# Nanobody substitutions at the interface with a DUF1934 protein

The target was a DUF1934 domain-containing protein from Eubacteriales.

Target sequence: MSRDVTIFLRSSQRYPQQEPEEMELTVHGKLYFRCGCFFVSYEESAMTGMEGTRTTLKVEPGRVEIIRTGKNHSRLCFQEGLRHESPYRTPYGLLQLATVTHSLTSRMGQDGGALSIRYQVELDGQLASENHLQIEVRP

Starting nanobody, numbered sequentially along the chain: QVQLVESGGGLVQAGGSLRLSCAASGFTEDPIHAYWYRQAPGKEREWVAAIYILEDKTEYADSVKGRFTISRDNAKNTVYLQMNSLKPEDTAVYYCYVLDDDEYWGQGTQVTVSA

Predicted complex (target, then binder):
């Protein structure tokens, strides 16, 4: 079974030698439970530049996955201390994208919850950005 | 053990139709989201259509909107892609994809549209 939820997103992203970029937004989506994990699913919009993409958060104790499907597809895994690598295709060839999770707190239940992820992104082993993602889910 | 098996691909002339099937097995509950993706030779895999079962909603890539229809038969646990008014640029390997407790991919079925 699923339930309708309001999702509050706050993100901060800092590229080298630039000021942090911040975004806050509120979206509506679904919260559901499958195979021992909570899932939060919502549609992206033109406001985030990802119209036609659906984002699904897979939340388990100490681990969060961000899965994007549709026009943009990707899977990022977060766990404190984890370096998660995936291929990143560009017009100039294939790069190796890595996320390094510095801290993760998460709490999700049938009535919603919250998560906070501090991580960095690397491209071919070089720091590309430092990020803080905060998500709160309310029925 | 989750398995996705596509079928229904083949060779068809431009303007023709095909129906692809994706038979799903091994799920403990109905899959939540199902998708069709395709990959033409030398191209990146691209999304074609989605069905969001919990929301009773479908979505389509702009390139196929109005020509393709994704649907599901609950009794057979099968997802379909009806492809009408086919064009040579629709030539690709078509993949069934399900996002449930994890992501699952089928093996793909070839669709070839001749001029």
């Amino acid at each position: 079974m699923s339930r309708d939820v309001t999702i509050f997103l706050r993100s901060s992203q800092r590229y080298p030698q630039q000021e942090p970029e911040e975004m806050e937004l509120t979206v509506h989506g679904k919260l559901y439970f499958r195979c021992g994990c909570f899932f939060v699913s919502y549609e992206e919009s033109a406001m985030t530049g990802m119209e036609g993409t659906r984002t699904t958060l897979k939340v388990e104790p100490g681990r969060v996955e961000i899965i994007r499907t549709g026009k943009n597809h990707s899977r990022l895994c977060f766990q404190e201390g984890l370096r998660h690598e995936s291929p990143y295709r560009t017009p100039y060839g294939l790069l190796q994208l890595a996320t390094v999770t510095h801290s993760l707190t998460s709490r999700m239940g049938q009535d919603g919850g919250a998560l906070s992820i501090r991580y960095q992104v690397e491209l071919d082993g070089q720091l590309a950005s430092e990020n803080h993602l905060q998500i709160e889910v309310r029925p | 053990q989750v398995q996705l098996v596509e079928s229904g691909g083949g060779l068809v002339q431009a303007g023709g139709s095909l129906r692809l099937s994706c038979a799903a097995s091994g799920f403990t509950e109905d899959p939540i989201h199902a998708y069709w993706y395709r990959q033409a030779p030398g191209k990146e895999r691209e999304w074609v259509a989605a069905i969001y079962i919990l929301e009773d909603k479908t979505e389509y890539a702009d390139s196929v909107k109005g020509r393709f229809t994704i649907s599901r038969d609950n009794a057979k646990n099968t997802v379909y892609l009806q492809m009408n008014s086919l064009k040579p640029e629709d030539t690709a390997v078509y993949y069934c994809y399900v996002l449930d407790d994890d992501e699952y991919w089928g093996q793909g079925t070839q669709v070839t549209v001749s001029a």

All structures were computed rather than measured, as was every verdict on whether binding rose, fell or held steady.

## CDR1 and CDR2 near target Arg34, Glu43 and Arg54

Trial 1 paired Tyr35Phe with Glu55Asp. Binder Tyr35 had packed against and hydrogen-bonded to target Thr69, while Glu55 formed a salt bridge with target Arg54. Together the substitutions were predicted to leave binding about the same. Phe35 kept the packing without the hydrogen bond, and Asp55 kept the salt bridge. The starting design remained the parent sequence, the best so far and the basis for the next trial.

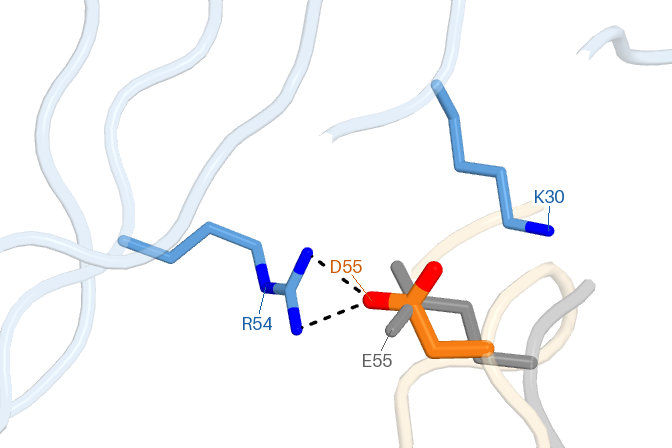
Glu55Asp near target Lys30 and Arg54, with the old side chain in gray, the new one in orange and target residues in blue. Throughout, dashed lines are the polar contacts of just the one model drawn; the discussion ignores those that don't recur across predictions.

Trial 2 made Lys57His, replacing a CDR2 lysine that formed a salt bridge with target Glu43. Predicted binding was flat against the parent sequence. His57 hydrogen-bonded to the same glutamate, so one polar contact probably stood in for another. Lysine stayed.

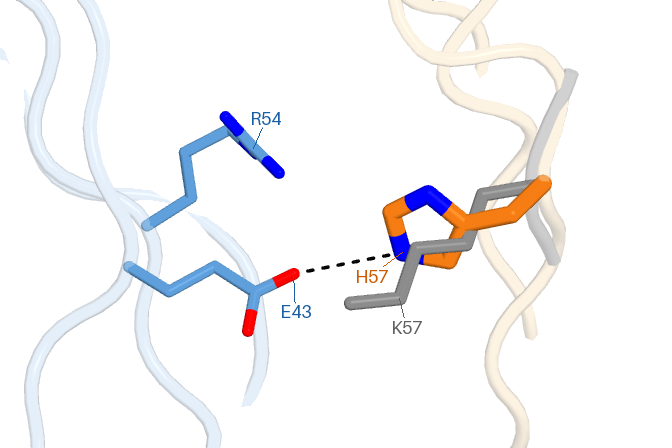
Lys57His with target Glu43 and Arg54.

Trial 3 tested Leu54Ile, where the binder's leucine only grazed target Ser2. The modelled hold on the target stayed much as it was. Ile54 packed against target Ser2 and Tyr32, but this apparently added little, and it was not kept.

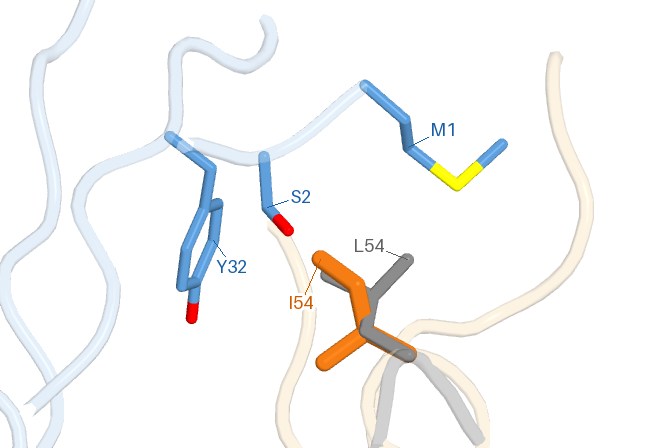
Leu54Ile with target Met1, Ser2 and Tyr32.

Trial 4 introduced Asp30Leu in CDR1, at a residue that met target Arg34 through a backbone hydrogen bond. The substitution was predicted to improve binding and entered the parent sequence. Leu30 kept that bond, which needs no particular side chain, and binder Leu54 now rested against target Ser2 and Lys30. A small settling of the loops may have helped, though the contacts at position 30 did not explain the gain.

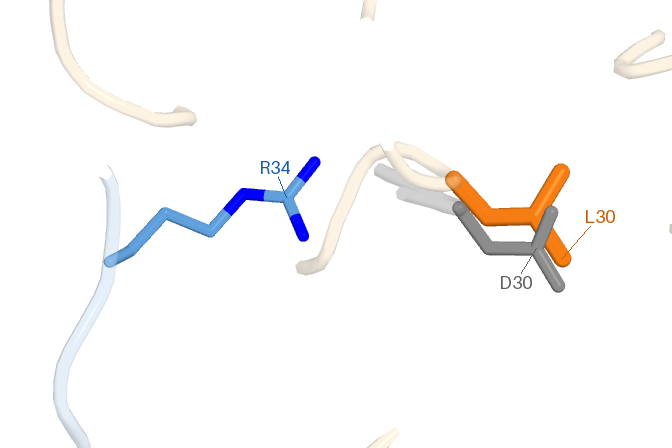
Asp30Leu beside target Arg34.

Trial 5 tried Glu55Asp alone. Binder Glu55 had lain against target Lys30 and paired with target Arg54. Computed binding was level with the parent sequence. The shorter Asp55 lost the lysine contact and sat near the like charge of target Glu43, but it kept the salt bridge, which suggested that either acid would serve. Glu55 was retained.

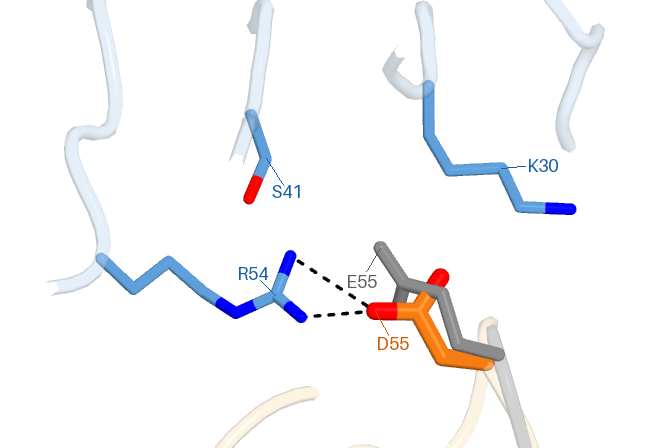
Glu55Asp with target Lys30, Ser41 and Arg54.

## The target surface around Tyr32 and Arg34

Trial 6 combined His33Phe, Tyr52Asp, Leu54Glu and Asp100Tyr. Binder His33 had only brushed the target, Tyr52 lay against target Arg54, Leu54 touched target Ser2, Lys30 and Tyr32, and Asp100 paired with target Arg34. The predicted hold became tighter, and all four were carried forward.

Phe33 packed against target Tyr32, Ser41 and Arg54, and Asp52 hydrogen-bonded to that tyrosine. Glu54 touched target Met1, hydrogen-bonded to Ser2 and formed a salt bridge with Arg34, while binder Tyr100 lay against target Arg34 and Cys35. Broader packing may have outweighed the salt bridges lost by binder Glu55 and Lys57, but no single substitution could be credited.

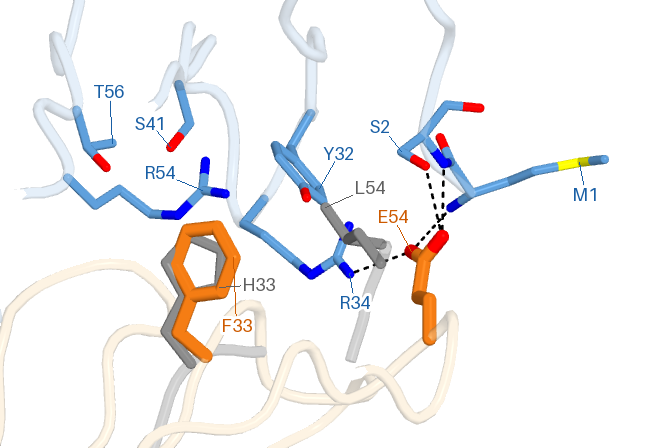
Leu54Glu and His33Phe with target Met1, Ser2, Tyr32, Arg34, Ser41, Arg54 and Thr56.

Trial 7 made Phe33Tyr, adding a hydroxyl to the binder ring that touched target Tyr32, Ser41 and Arg54. This was predicted to leave binding essentially unchanged. Tyr33 gained a hydrogen bond to target Arg54 but lost its packing on Tyr32, plausibly an even trade. Phe33 stayed.

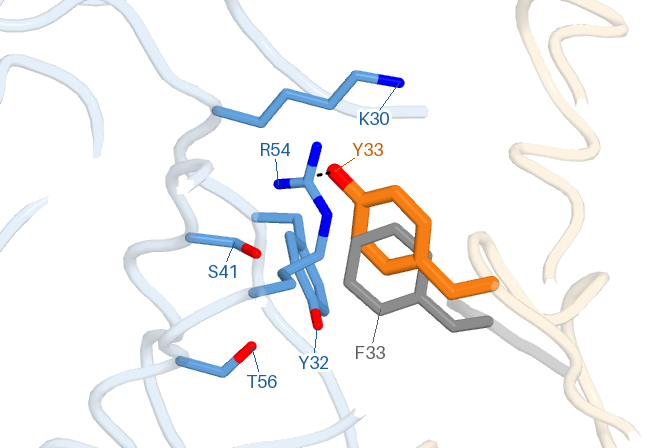
Phe33Tyr with target Lys30, Tyr32, Ser41, Arg54 and Thr56.

## The CDR loops across target Thr56 and Thr69

Trial 8 placed Leu99Pro in CDR3, where the leucine had rested on target Thr56. Predicted binding fell far below that of the parent sequence, which was kept. The binder shifted its pose: Pro99 met target Phe39 and Ile67, and binder Tyr35 lost its hydrogen bond to target Thr69. Proline restricts the backbone and lacks leucine's reach, so it probably could not support the original fit.

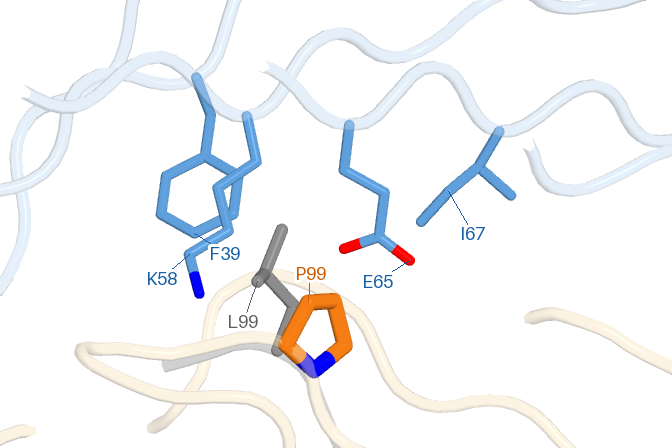
Leu99Pro with target Phe39, Lys58, Glu65 and Ile67, the old binder laid onto the new pose.

Trial 9 brought together Glu29Val, Asp52Tyr, Tyr97Ile and Tyr100Met. Binder Glu29 had touched target Arg34, and Asp52 hydrogen-bonded to target Tyr32. Binder Tyr97 covered target Thr69 and His73, and Tyr100 covered target Arg34 and Cys35. The modelled hold was much looser, and the set was dropped. Val29 still touched target Arg34 and Tyr52 packed on target Arg54, but Ile97 made no lasting contact and Met100 hardly reached the surface. Losing two broad aromatic contacts was a likely cause, though neither was isolated.

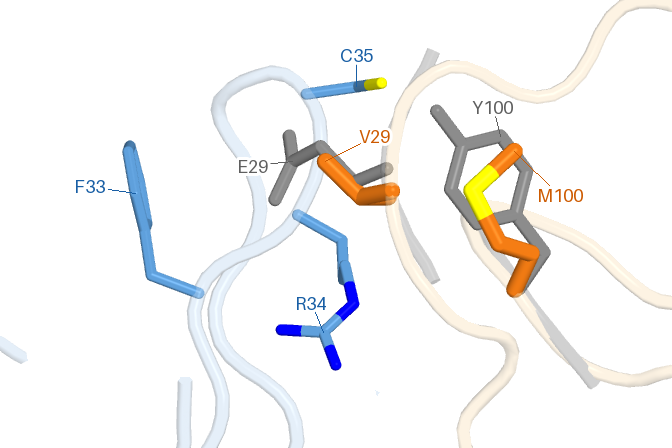
Tyr100Met and Glu29Val with target Phe33, Arg34 and Cys35.

Trial 10 tested Tyr35Phe alone, removing the hydroxyl from the binder tyrosine that packed on and hydrogen-bonded to target Thr69. It was predicted to worsen binding, so Tyr35 stayed. Phe35 preserved the packing, which pointed to the lost hydrogen bond as the cost. The same substitution had passed without a net penalty in trial 1, alongside Glu55Asp, so the bond's value seemed to depend on the surrounding sequence.

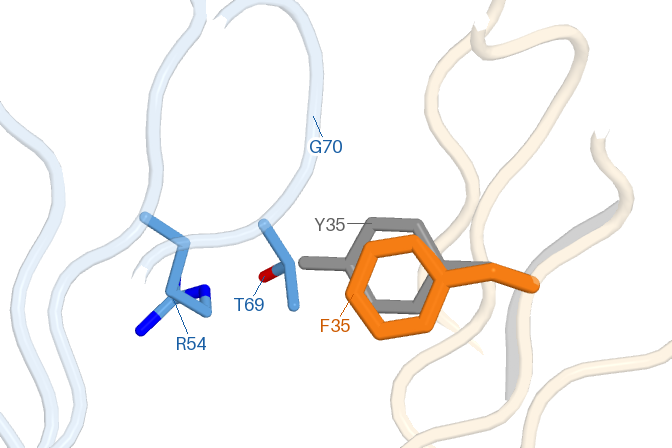
Tyr35Phe with target Arg54, Thr69 and Gly70.

Trial 11 made Pro31Leu, Phe33Leu, Glu54Phe and Glu59Gln. Binder Pro31 had skimmed target Arg34, and Phe33 packed on target Tyr32, Ser41 and Arg54. Glu54 engaged target Met1, Ser2 and Arg34, while Glu59 sat near target Glu43. Computed binding dropped sharply, and none was kept.

The pose moved, taking Leu33 to target Ile67 and Thr69 and Phe54 to target Arg34 and Phe39. Leu31 had no stable contact, and Gln59 hydrogen-bonded to target Glu43 and Gly70. Binder Leu30 and Ile32 both lost their contacts with target Arg34, suggesting that the combination had unseated CDR1.

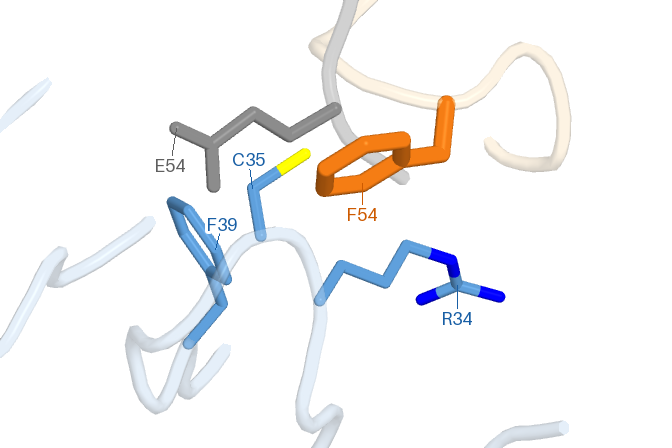
Glu54Phe with target Arg34, Cys35 and Phe39, the old binder laid onto the new pose.

## Target Arg54 and the strands beside it

Trial 12 paired Phe33Met with Asp52Phe. Binder Phe33 had touched target Tyr32, Ser41 and Arg54, and Asp52 had hydrogen-bonded to that tyrosine. The predicted hold tightened, and both joined the parent sequence. Met33 and Phe52 each packed against target Arg54, whose long side chain and flat guanidinium group can accommodate nonpolar neighbours. Binder Glu29 also gained a hydrogen bond to the backbone of target Met1. A flexible methionine beside an aromatic ring may have fitted better, but their separate contributions were unknown.

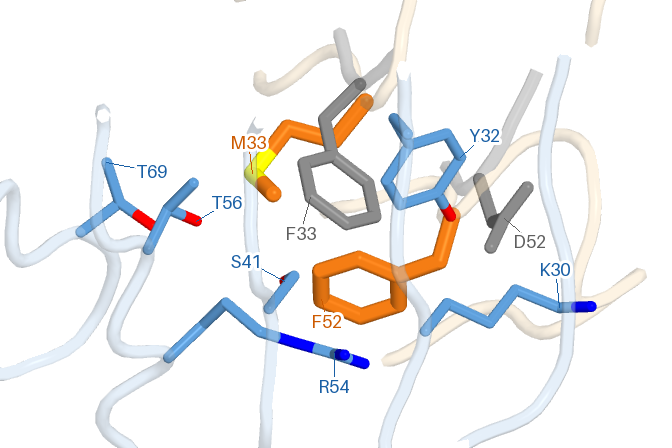
Phe33Met and Asp52Phe with target Lys30, Tyr32, Ser41, Arg54, Thr56 and Thr69.

Trial 13 combined Leu30Glu, Met33Asp, Tyr97Asn and Glu103Asp. Binder Leu30 had made its backbone bond to target Arg34, Met33 lay on target Arg54, and Tyr97 covered target Thr69 and His73. Glu103 packed on target Ile67, hydrogen-bonded to His73 and paired with Arg75. The set was predicted to weaken binding greatly and was discarded. Glu30 kept the backbone bond and Asp33 gained a salt bridge with target Arg54, but Asn97 and Asp103 scarcely reached the target. The shorter side chains probably gave up more than the new charge pair returned.

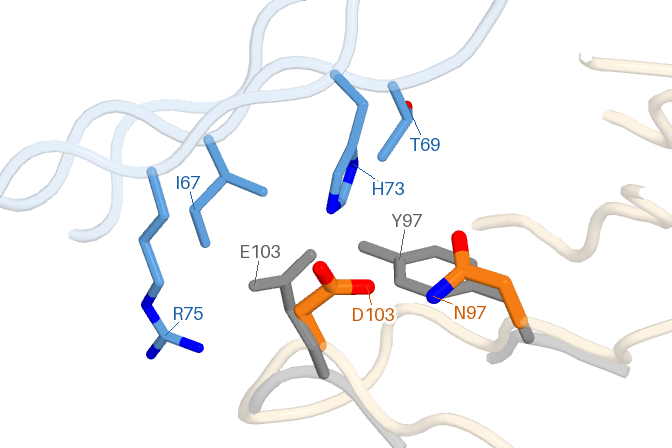
Glu103Asp and Tyr97Asn with target Ile67, Thr69, His73 and Arg75.

Trial 14 made the reversion Glu54Leu. The binder's glutamate had hydrogen-bonded to target Ser2, packed on Tyr32 and paired with Arg34. Predicted binding was flat, and Glu54 stayed. Leu54 kept only the contact with target Tyr32, so the polar bonds apparently brought little net benefit, perhaps because water competes for them.

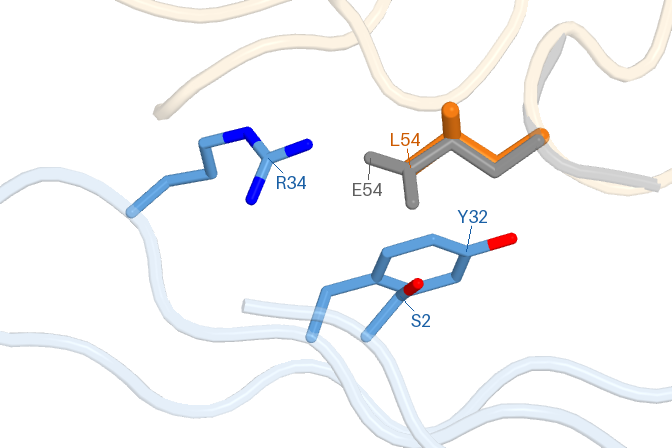
Glu54Leu with target Ser2, Tyr32 and Arg34.

Trial 15 tested Leu99Asp, putting a charge in place of the binder leucine on target Thr56. The modelled hold became far looser, so Leu99 was retained. Asp99 formed a salt bridge with target Arg75, while binder Tyr97 lost its packing on target Thr69. As with proline, the Thr56 contact disappeared, which suggested that leucine's nonpolar bulk helped seat CDR3.

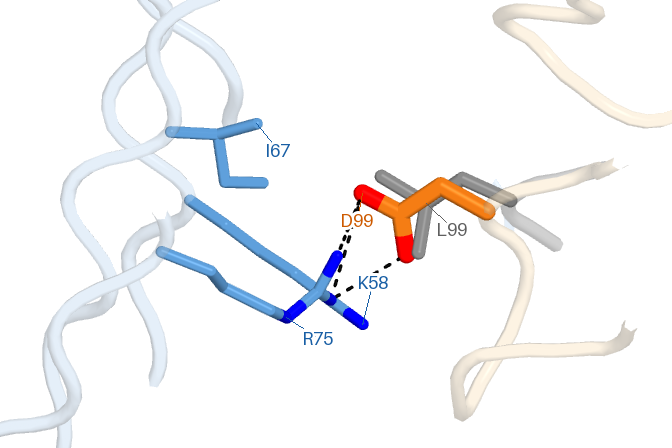
Leu99Asp with target Lys58, Ile67 and Arg75, the old binder laid onto the new pose.

## Target Glu43 and the CDR3 contacts

Trial 16 made Glu59Met, removing a binder acid that sat near the like charge of target Glu43. It was predicted to make little difference and was not adopted. Met59 packed against that glutamate, and the lack of a gain suggested that any repulsion had been mild.

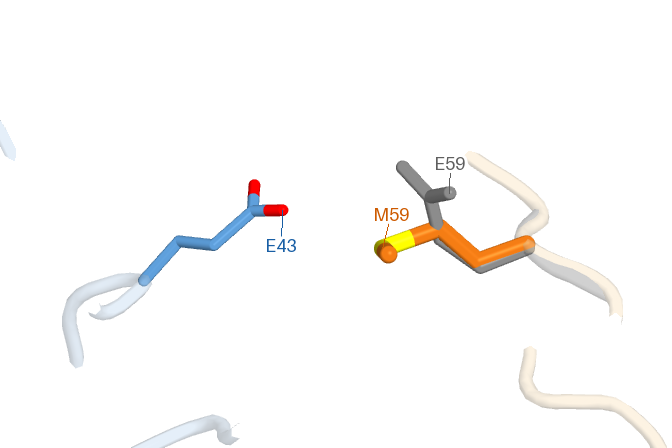
Glu59Met beside target Glu43.

Trial 17 tried Glu59Asp, shortening the same acid beside target Glu43. Computed binding again matched the parent sequence, which kept Glu59. Asp59 remained near the like charge, consistent with a tolerant position.

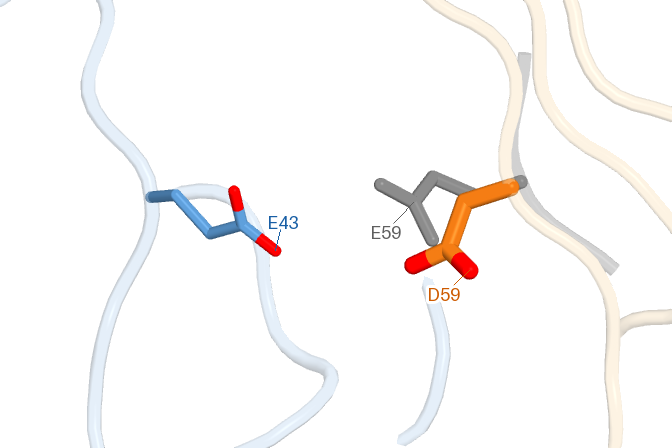
Glu59Asp beside target Glu43.

Trial 18 paired Tyr100Trp with Glu103Tyr. Binder Tyr100 had packed on target Arg34 and Cys35, and Glu103 had engaged target Ile67, His73 and Arg75. The predicted hold loosened, and neither was kept. Trp100 made only a backbone hydrogen bond to target Arg34. Tyr103 hydrogen-bonded to target Thr56 and packed on Ile67 and Thr69, but gave up the Arg75 salt bridge. The lost packing at position 100, the lost charge pair or both could have been responsible.

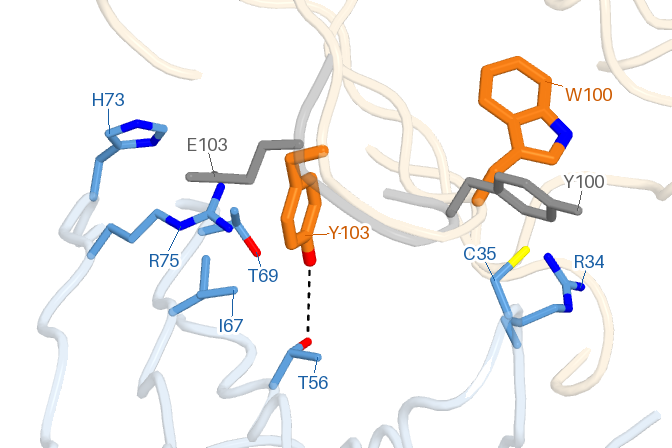
Glu103Tyr and Tyr100Trp with target Arg34, Cys35, Thr56, Ile67, Thr69, His73 and Arg75.

## The interface as a whole

The best design came from trial 12 and carried Asp30Leu, His33Met, Tyr52Phe, Leu54Glu and Asp100Tyr relative to the start. It was predicted to bind far better than the starting nanobody, and its interface was modelled with confidence.

Final sequence: QVQLVESGGGLVQAGGSLRLSCAASGFTELPIMAYWYRQAPGKEREWVAAIFIEEDKTEYADSVKGRFTISRDNAKNTVYLQMNSLKPEDTAVYYCYVLYDDEYWGQGTQVTVSA

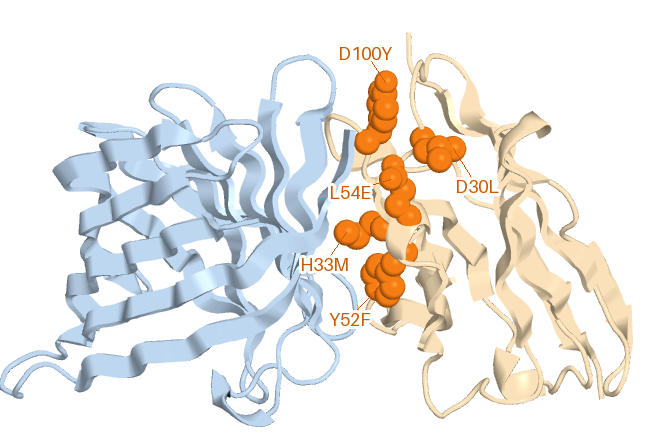
The whole final complex, with the target in pale blue, the binder in pale orange and side chains that differ from the start as orange spheres.

The predictions favored nonpolar and aromatic packing across the target's strands, supported by a few polar contacts. Single substitutions gave the clearest support to binder Leu99 on target Thr56, to leucine over aspartate at binder position 30 and, in the later background, to the Tyr35 hydroxyl at target Thr69. Combined substitutions pointed to binder Met33 and Phe52 against target Arg54, Tyr97 over target Thr69 and His73, Tyr100 against target Arg34 and Cys35, and Glu103, an acid long enough to reach target Arg75.

The framework contacts of binder Tyr37, Glu44 and Trp47 were present in both the starting and final designs but went untested. Binder positions 54, 55, 57 and 59 tolerated the single substitutions tried. The predictions argued against proline or aspartate at position 99, against sets of substitutions that shrank the CDR3 contact residues, and against giving up established packing for a new salt bridge.